Q: The target is the molybdopterin synthase sulfur carrier subunit from Bacteroidota: MKLKILAFGITKDIFGTSQQEITIKDAITVQQLKSILEEEFPELKKLRSYFIAVNEEYAEEDRMITETDEIAIIPPVSGG

The starting nanobody, numbered sequentially along its chain, is: EVQLQASGGGFVQPGGSLRLSCAASGATSDIFQMGWFRQAPGKEREFVSAIISEGGVHHYYADSVKGRFTISRDNSKNTVYLQMNSLRAEDTATYYCAWLDLDSPDWEFSYWGQGTQVTVSS

This is the structural model for those sequences.
């Protein structure tokens, strides 16, 4: 199955596209998705933090993701 | 430099409503995130809601507030609002608004407003 991940700003530069596709065998958790992305795109680890949204909703680490879900990387707004 | 002014906090009974406003000035980027975060005493700051303006307008919500809170912006895109309905005691927190230039490297250069206190108490 293919996941489409919406990217913004610097994440778009890291992926080289506004919509990154990855191929997975089965449904995965948000945490597994983060691990896959950080392995393929190590520059994501330089971000202080970021969130995964599933269908316009901030998703917990154990949230299951399937190919029908809309996925986005949301920037953390951090700092002082 | 971007400056943010957050307002609209107050005391409200459970089930009540408040509307928070965050006005940004000095922003020069057309691709940005504006959002709301909250922090209760002794807890970590948590995401509440955001608008991302890049490739259209995208709205995002924490699971705990979806369906009760609505984020919006004015026509000038310099002010965002958080309409908070069906308030509960667990919504009690200091609410911060923030602005991030999405072209900023590593997303480290975000701007924060002063917090506004929301207290929900019976």
């Amino acid at each position: 199955m293919k996941l489409k991940i919406l990217a913004f700003g610097i994440t778009k530069d890291i992926f080289g596209t506004s919509q990154q596709e990855i191929t997975i065998k089965d449904a995965i958790t948000v945490q597994q998705l983060k691990s896959i992305l950080e392995e393929e795109f190590p520059e994501l680890k330089k971000l202080r933090s970021y969130f995964i949204a599933v269908n316009e909703e901030y998703a917990e680490e154990d949230r299951m993701i399937t190919e029908t879900d809309e996925i986005a990387i949301i920037p953390p707004v951090s700092g002082g | 430099e971007v400056q943010l002014q957050a307002s609209g906090g107050g005391f409200v009974q459970p089930g009540g409503s408040l509307r928070l406003s965050c006005a940004a000035s000095g922003a020069t980027s057309d691709i940005f995130q504006m959002g709301w975060f909250r922090q209760a005493p002794g807890k970590e700051r948590e995401f509440v809601s955001a608008i991302i303006s890049e490739g259209g307008v995208h709205h995002y919500y924490a699971d705990s507030v979806k369906g009760r809170f609505t984020i919006s912006r004015d026509n000038s895109k310099n002010t965002v609002y958080l309409q908070m309905n069906s308030l509960r005691a667990e919504d009690t927190a200091t609410y911060y608004c923030a602005w991030l230039d999405l072209d900023s490297p590593d997303w480290e250069f975000s701007y924060w407003g002063q917090g506004t206190q929301v207290t929900v108490s019976s």

All structures and effects here are computed, with none measured by experiment.

What do E54Y in CDR2 and W107Q in CDR3 do together?

A: Predicted affinity falls sharply. The binder's Glu54 forms a salt bridge with target Lys12, hydrogen-bonds to the Gly9 backbone and touches Phe8, while its Trp107 lies against target Ile10, Thr11, Leu47, Pro75 and Pro76. The variant has no reliable docking, and neither mutation can be blamed alone.

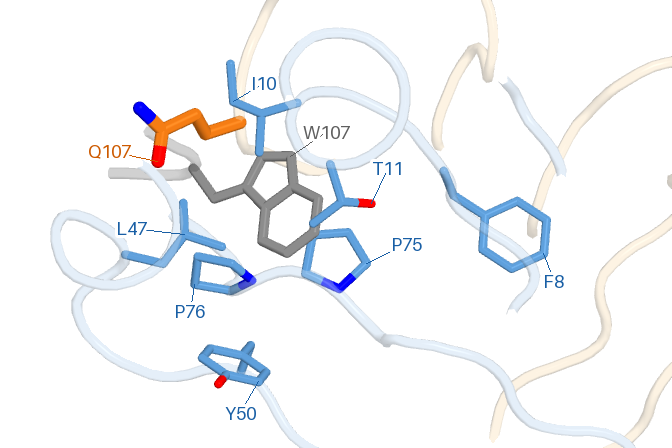
W107Q near Ile10, Leu47 and Pro75, with the old side chain gray, the new one orange and target residues blue. Only one of the repeated predictions is pictured each time, with dashes for its possible hydrogen bonds; the discussion ignores those that don't recur across predictions.

Q: What about H58E in CDR2?

A: It is predicted to impair binding. Like histidine, glutamate touches target Phe8, but it brings a negative charge near target Glu56, probably causing repulsion.

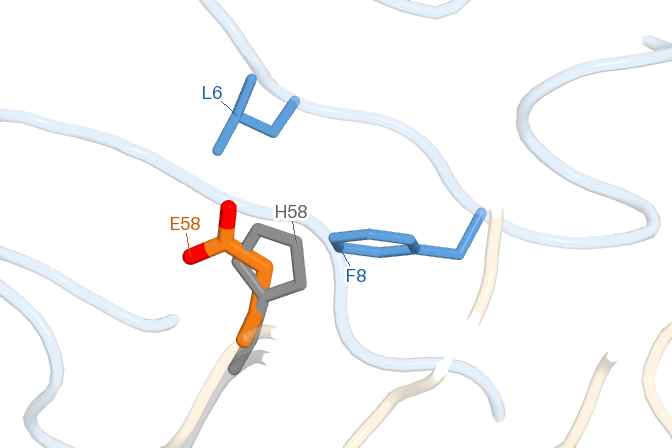
H58E beside target Leu6 and Phe8.

Q: And E54H?

A: The calculation strongly disfavors it and finds no convincing placement. Histidine lacks the negative charge that pairs with target Lys12, a likely cause.

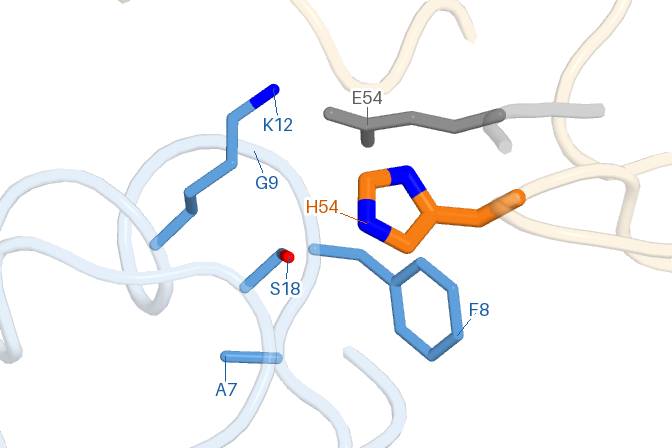
E54H with target Phe8, Gly9 and Lys12.

Q: How do L102Y and S104G fare in CDR3?

A: The pair is predicted to bind far more weakly. The binder's Leu102 rests on target Pro75 and makes a backbone hydrogen bond with Ile10, which Ser104 only grazes. A bulky ring or a floppier loop might disturb this, but no dependable complex emerges.

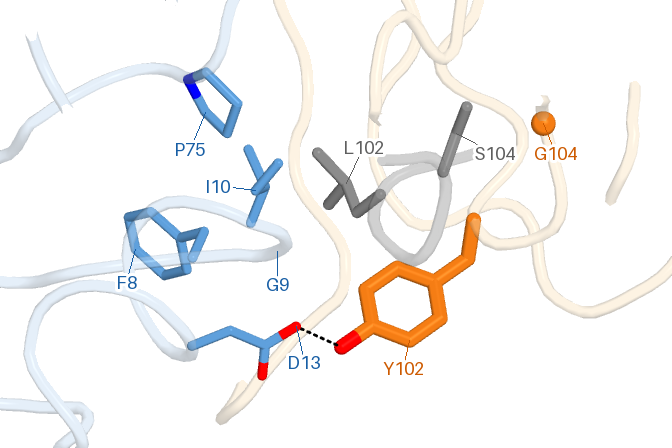
L102Y and S104G near target Ile10, Asp13 and Pro75.

Q: What does S104V do alone?

A: Predicted affinity drops steeply, and the docking becomes uncertain. Serine's faint contact with target Ile10 does not explain this; branched valine may distort the loop.

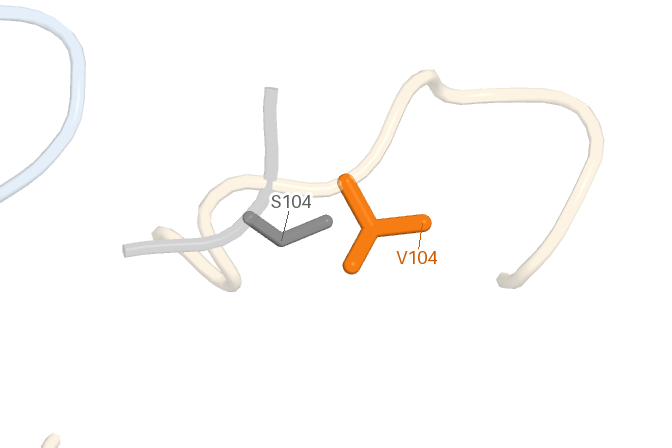
S104V, with no target residue close enough to draw.

Q: And L100A, also in CDR3?

A: Predicted binding is essentially unchanged. Alanine gives up leucine's contact with target Pro75, which appears dispensable. The starting sequence remains the best design so far.

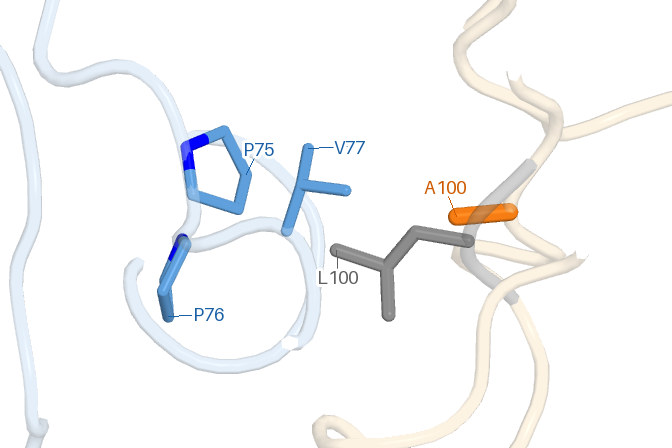
L100A near target Pro75, Pro76 and Val77.

Q: What happens with L102S?

A: It is predicted to impair binding severely, leaving no trustworthy arrangement. Serine could still make the backbone bond to target Ile10, so leucine's nonpolar side chain against Pro75 probably matters.

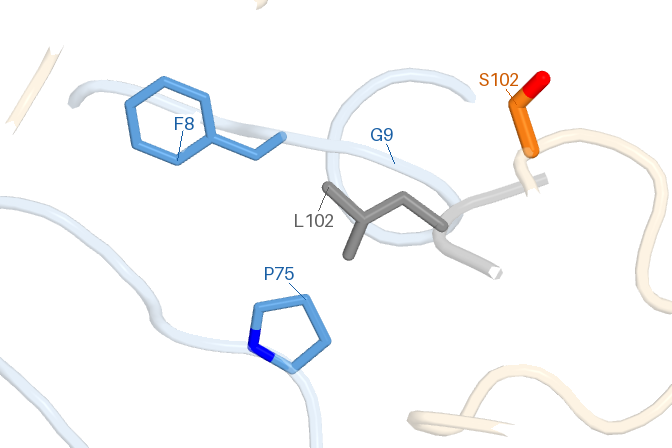
L102S with target Phe8, Gly9 and Pro75.

Q: How about L102T with S110A, both in CDR3?

A: This variant is heavily disfavored by the calculation and cannot be docked with confidence. Threonine offers target Pro75 less nonpolar surface, and alanine lacks the hydroxyl that bonds to the target's Ser78 backbone. Their separate costs are unknown.

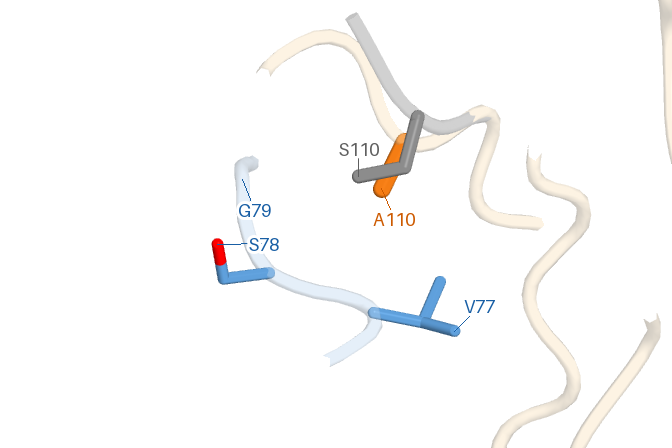
S110A overlaid on the earlier pose, near target Val77, Ser78 and Gly79.

Q: And E54L with L102F?

A: Much weaker binding is predicted, with no settled position on the target. Leucine cannot form a salt bridge with target Lys12, and phenylalanine may fit poorly against Pro75. Either could be responsible.

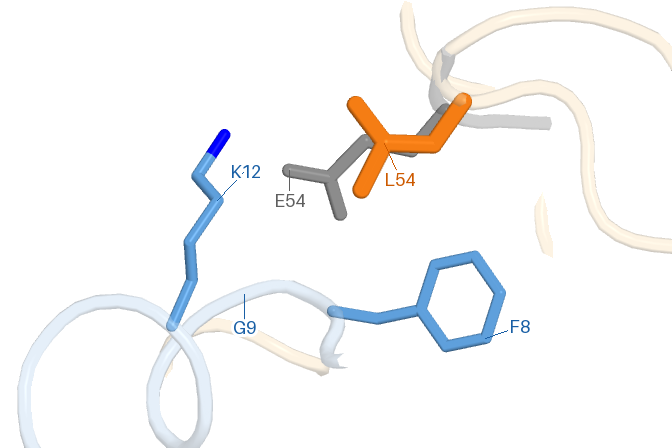
E54L overlaid on the earlier pose, by target Phe8, Gly9 and Lys12.

Q: What does W107T do?

A: Predicted affinity holds about level, so the mutation is not kept. Threonine retains none of tryptophan's packing around target Ile10, Leu47 and Pro75. The contacts do not explain why that is tolerated.

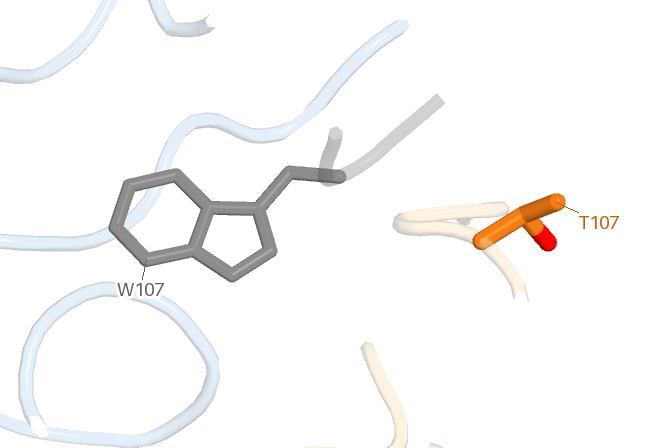
W107T, with the old binder overlaid on the new pose and no target residue in range.

Q: And S110H?

A: It is predicted to improve binding, and becomes the best design so far. Histidine loses serine's bond to target Ser78 and makes no lasting contact itself. However, the binder's Pro105 now meets target Ile10 and forms a backbone bond with Arg48, so CDR3 may sit better. That comes despite binder Asp103 nearing target Asp13, and binder Tyr61 losing its backbone bond to target Glu56.

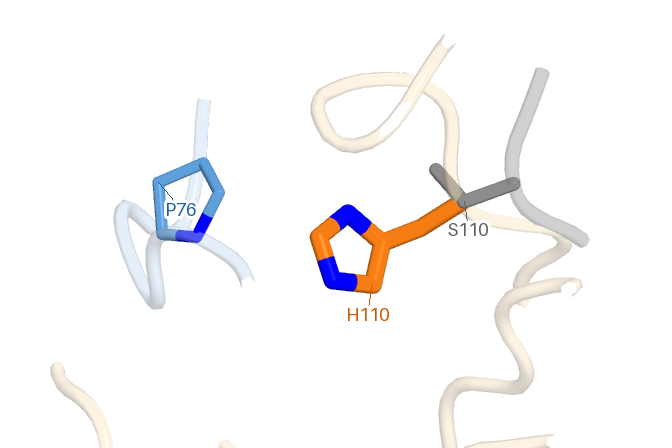
S110H near target Pro76, with the old binder overlaid on the new pose.

Q: With His110 in place, what does P105W do?

A: The variant is predicted to bind more weakly. Tryptophan keeps proline's contacts and adds target Ile14, Lys46 and Leu47, but the binder's Glu108 comes away from target Arg48. The large ring may displace the loop, although the contacts leave the cause unclear.

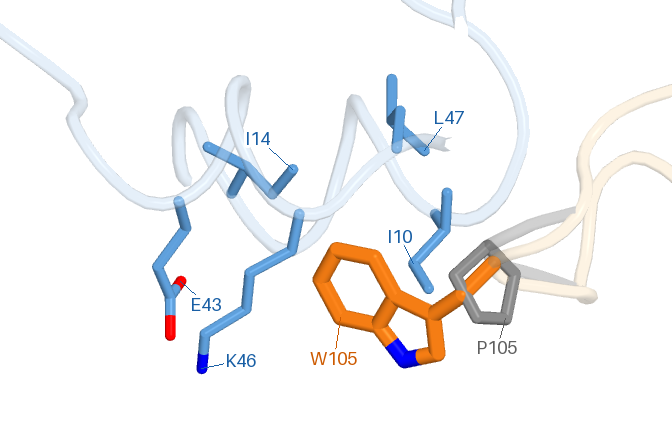
P105W among target Ile10, Ile14, Lys46 and Leu47.

Q: And E54Y as a single mutation?

A: Predicted affinity plunges, and no credible complex forms. As with histidine, losing the carboxylate that engages target Lys12 and the Gly9 backbone is the likely reason.

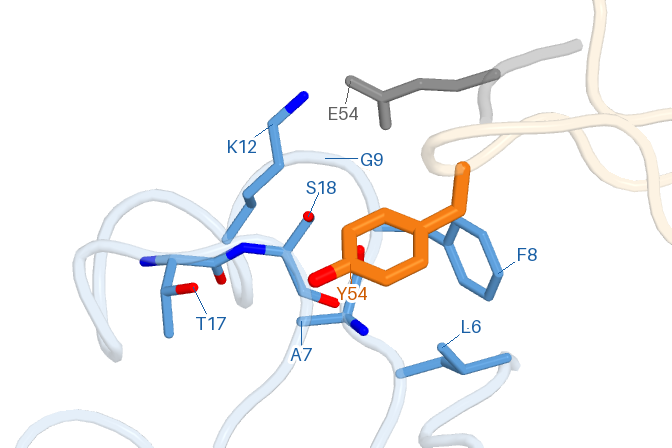
E54Y overlaid on the earlier pose, near target Phe8, Gly9 and Lys12.

Q: What about H58Y together with F109Y in CDR3?

A: The calculation favors the pair, and both are carried forward. The binder's Tyr58 extends histidine's contact with target Phe8 to Leu6 and Ala72, a nonpolar patch suited to an aromatic ring. Its Tyr109 just brushes target Pro76, where phenylalanine had no stable contact. Binder His59 and Tyr61 also gain hydrogen bonds to target Glu56. Position 58 looks the likelier contributor, but is not isolated here.

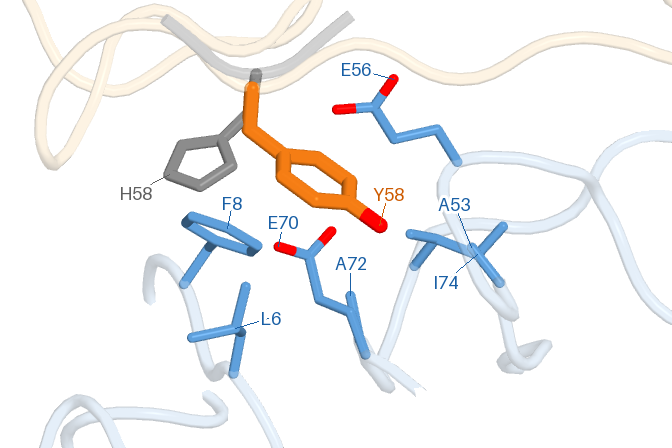
H58Y with target Leu6, Phe8, Glu56 and Ala72.

Q: What does Y58S then do to the binder?

A: It is predicted to impair binding greatly. Serine reaches none of target Leu6, Phe8 and Ala72, suggesting that this patch needs a large side chain to cover it.

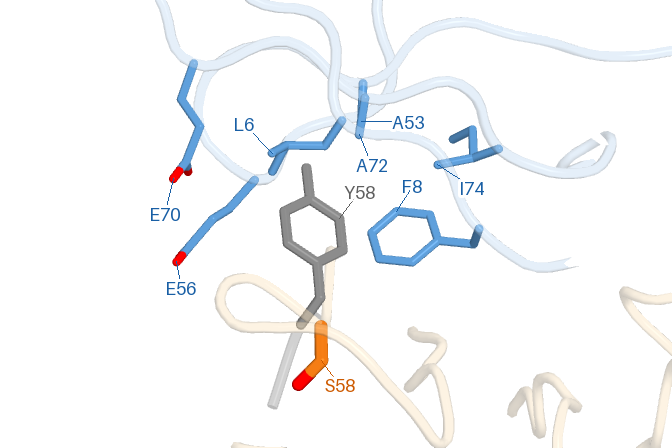
Y58S facing target Leu6, Phe8 and Ala72.

Q: And E54D?

A: Predicted affinity rises, making this the best design so far. Aspartate preserves the salt bridge to target Lys12, the Gly9 bond and the Phe8 contact, and also packs against Lys12. The shorter acid may hold CDR2 closer. Elsewhere, binder Phe37 gains contact with target Val77.

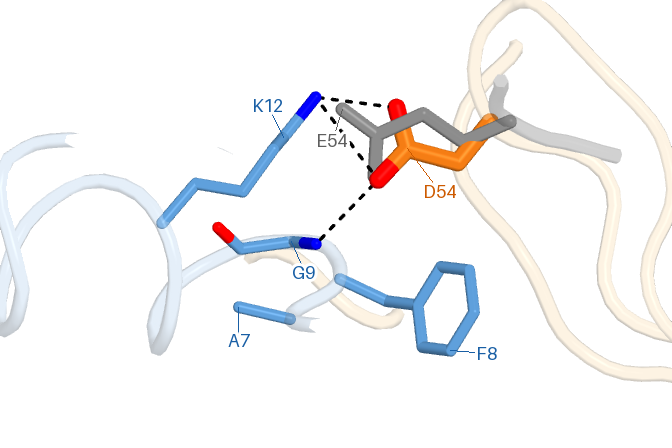
E54D beside target Phe8, Gly9 and Lys12.

Q: How does the neighboring S53V fare?

A: The calculation disfavors it. Neither serine nor valine steadily touches the target, so the effect is probably indirect. Binder Tyr58 loses target Ala72 and binder His59 loses target Glu56, which new packing by binder Ile52 and Tyr60 apparently fails to offset.

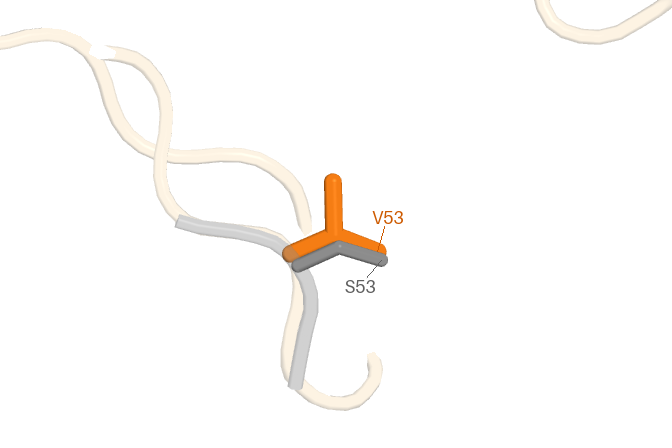
S53V, with no target residue near enough to show.

Q: What about Q33S in CDR1, V57T in CDR2 and P105Y in CDR3?

A: Together they are predicted to bind more tightly, and all are kept. The binder's Tyr105 retains the backbone bond to target Arg48, packs against Ile10, Ile14, Glu43 and Lys46, and hydrogen-bonds to Glu43. Its hydroxyl may be why it suits a site where tryptophan is disfavored. Binder Ser33 touches target Pro75 less than glutamine does, and position 57 stays out of contact. No mutation can take sole credit.

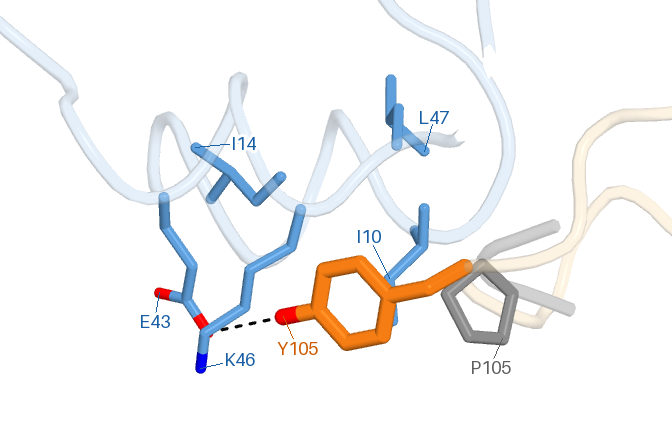
P105Y among target Ile10, Ile14, Glu43 and Lys46.

Q: And Y58E, L100E and Y105G in the binder?

A: Predicted affinity falls a long way. Glu58 keeps only target Phe8 and sits near the like charges of target Glu56 and Glu70. Glu100 loses leucine's light touch on target Pro75 and Pro76, and Gly105 loses all of tyrosine's contacts. Repulsion and lost packing plausibly combine, in unknown shares.

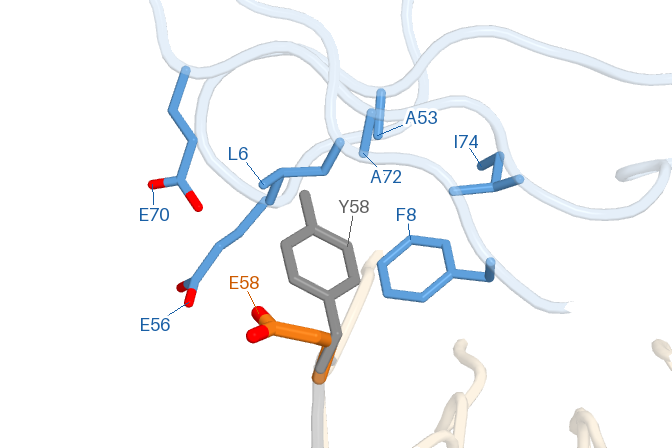
Y58E near target Phe8, Glu56 and Glu70.

Q: Which design is best overall?

A: The one carrying Q33S, E54D, V57T, H58Y, P105Y, F109Y and S110H. It has a confidently modelled interface and is predicted to bind far more tightly than the start.

Its sequence is: EVQLQASGGGFVQPGGSLRLSCAASGATSDIFSMGWFRQAPGKEREFVSAIISDGGTYHYYADSVKGRFTISRDNSKNTVYLQMNSLRAEDTATYYCAWLDLDSYDWEYHYWGQGTQVTVSS

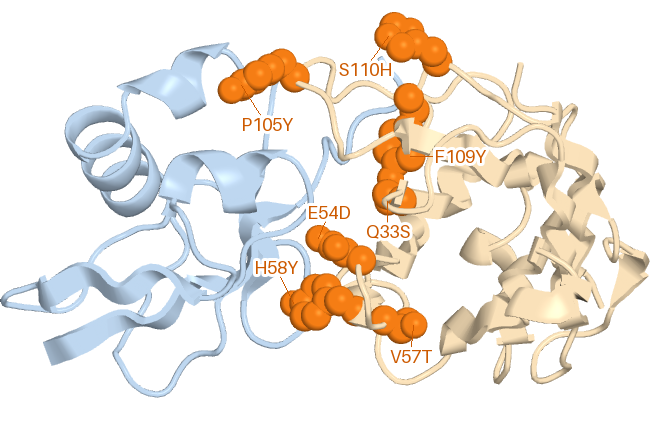
The final complex, with the target pale blue, the binder pale orange and mutated side chains as orange spheres.

Q: What does this target want from a binder?

A: The predictions favor an acid at binder position 54, preferably aspartate, facing target Lys12 and Gly9. They favor tyrosine at 58 over target Leu6, Phe8 and Ala72, and leucine at 102 against target Pro75. Tyrosine at 105, reaching target Ile10 and Glu43, is favored too, though only in combination. Histidine at 110 seems to help indirectly.

In the final model, the binder's framework supports these contacts: Phe37 and Phe47 cover target Val77, Tyr60 meets target Ile74, and Lys66 pairs with target Glu57. Binder Asp106 and Glu108 pair with target Arg48. Binder Trp107 packs broadly, yet threonine there is neutral in the starting design, as is alanine at 100.

The calculation argues against uncharged residues at binder position 54, a small or acidic one at 58, serine at 102, tryptophan at 105, and valine at 53 or 104, where even side chains with little target contact may shape the loops.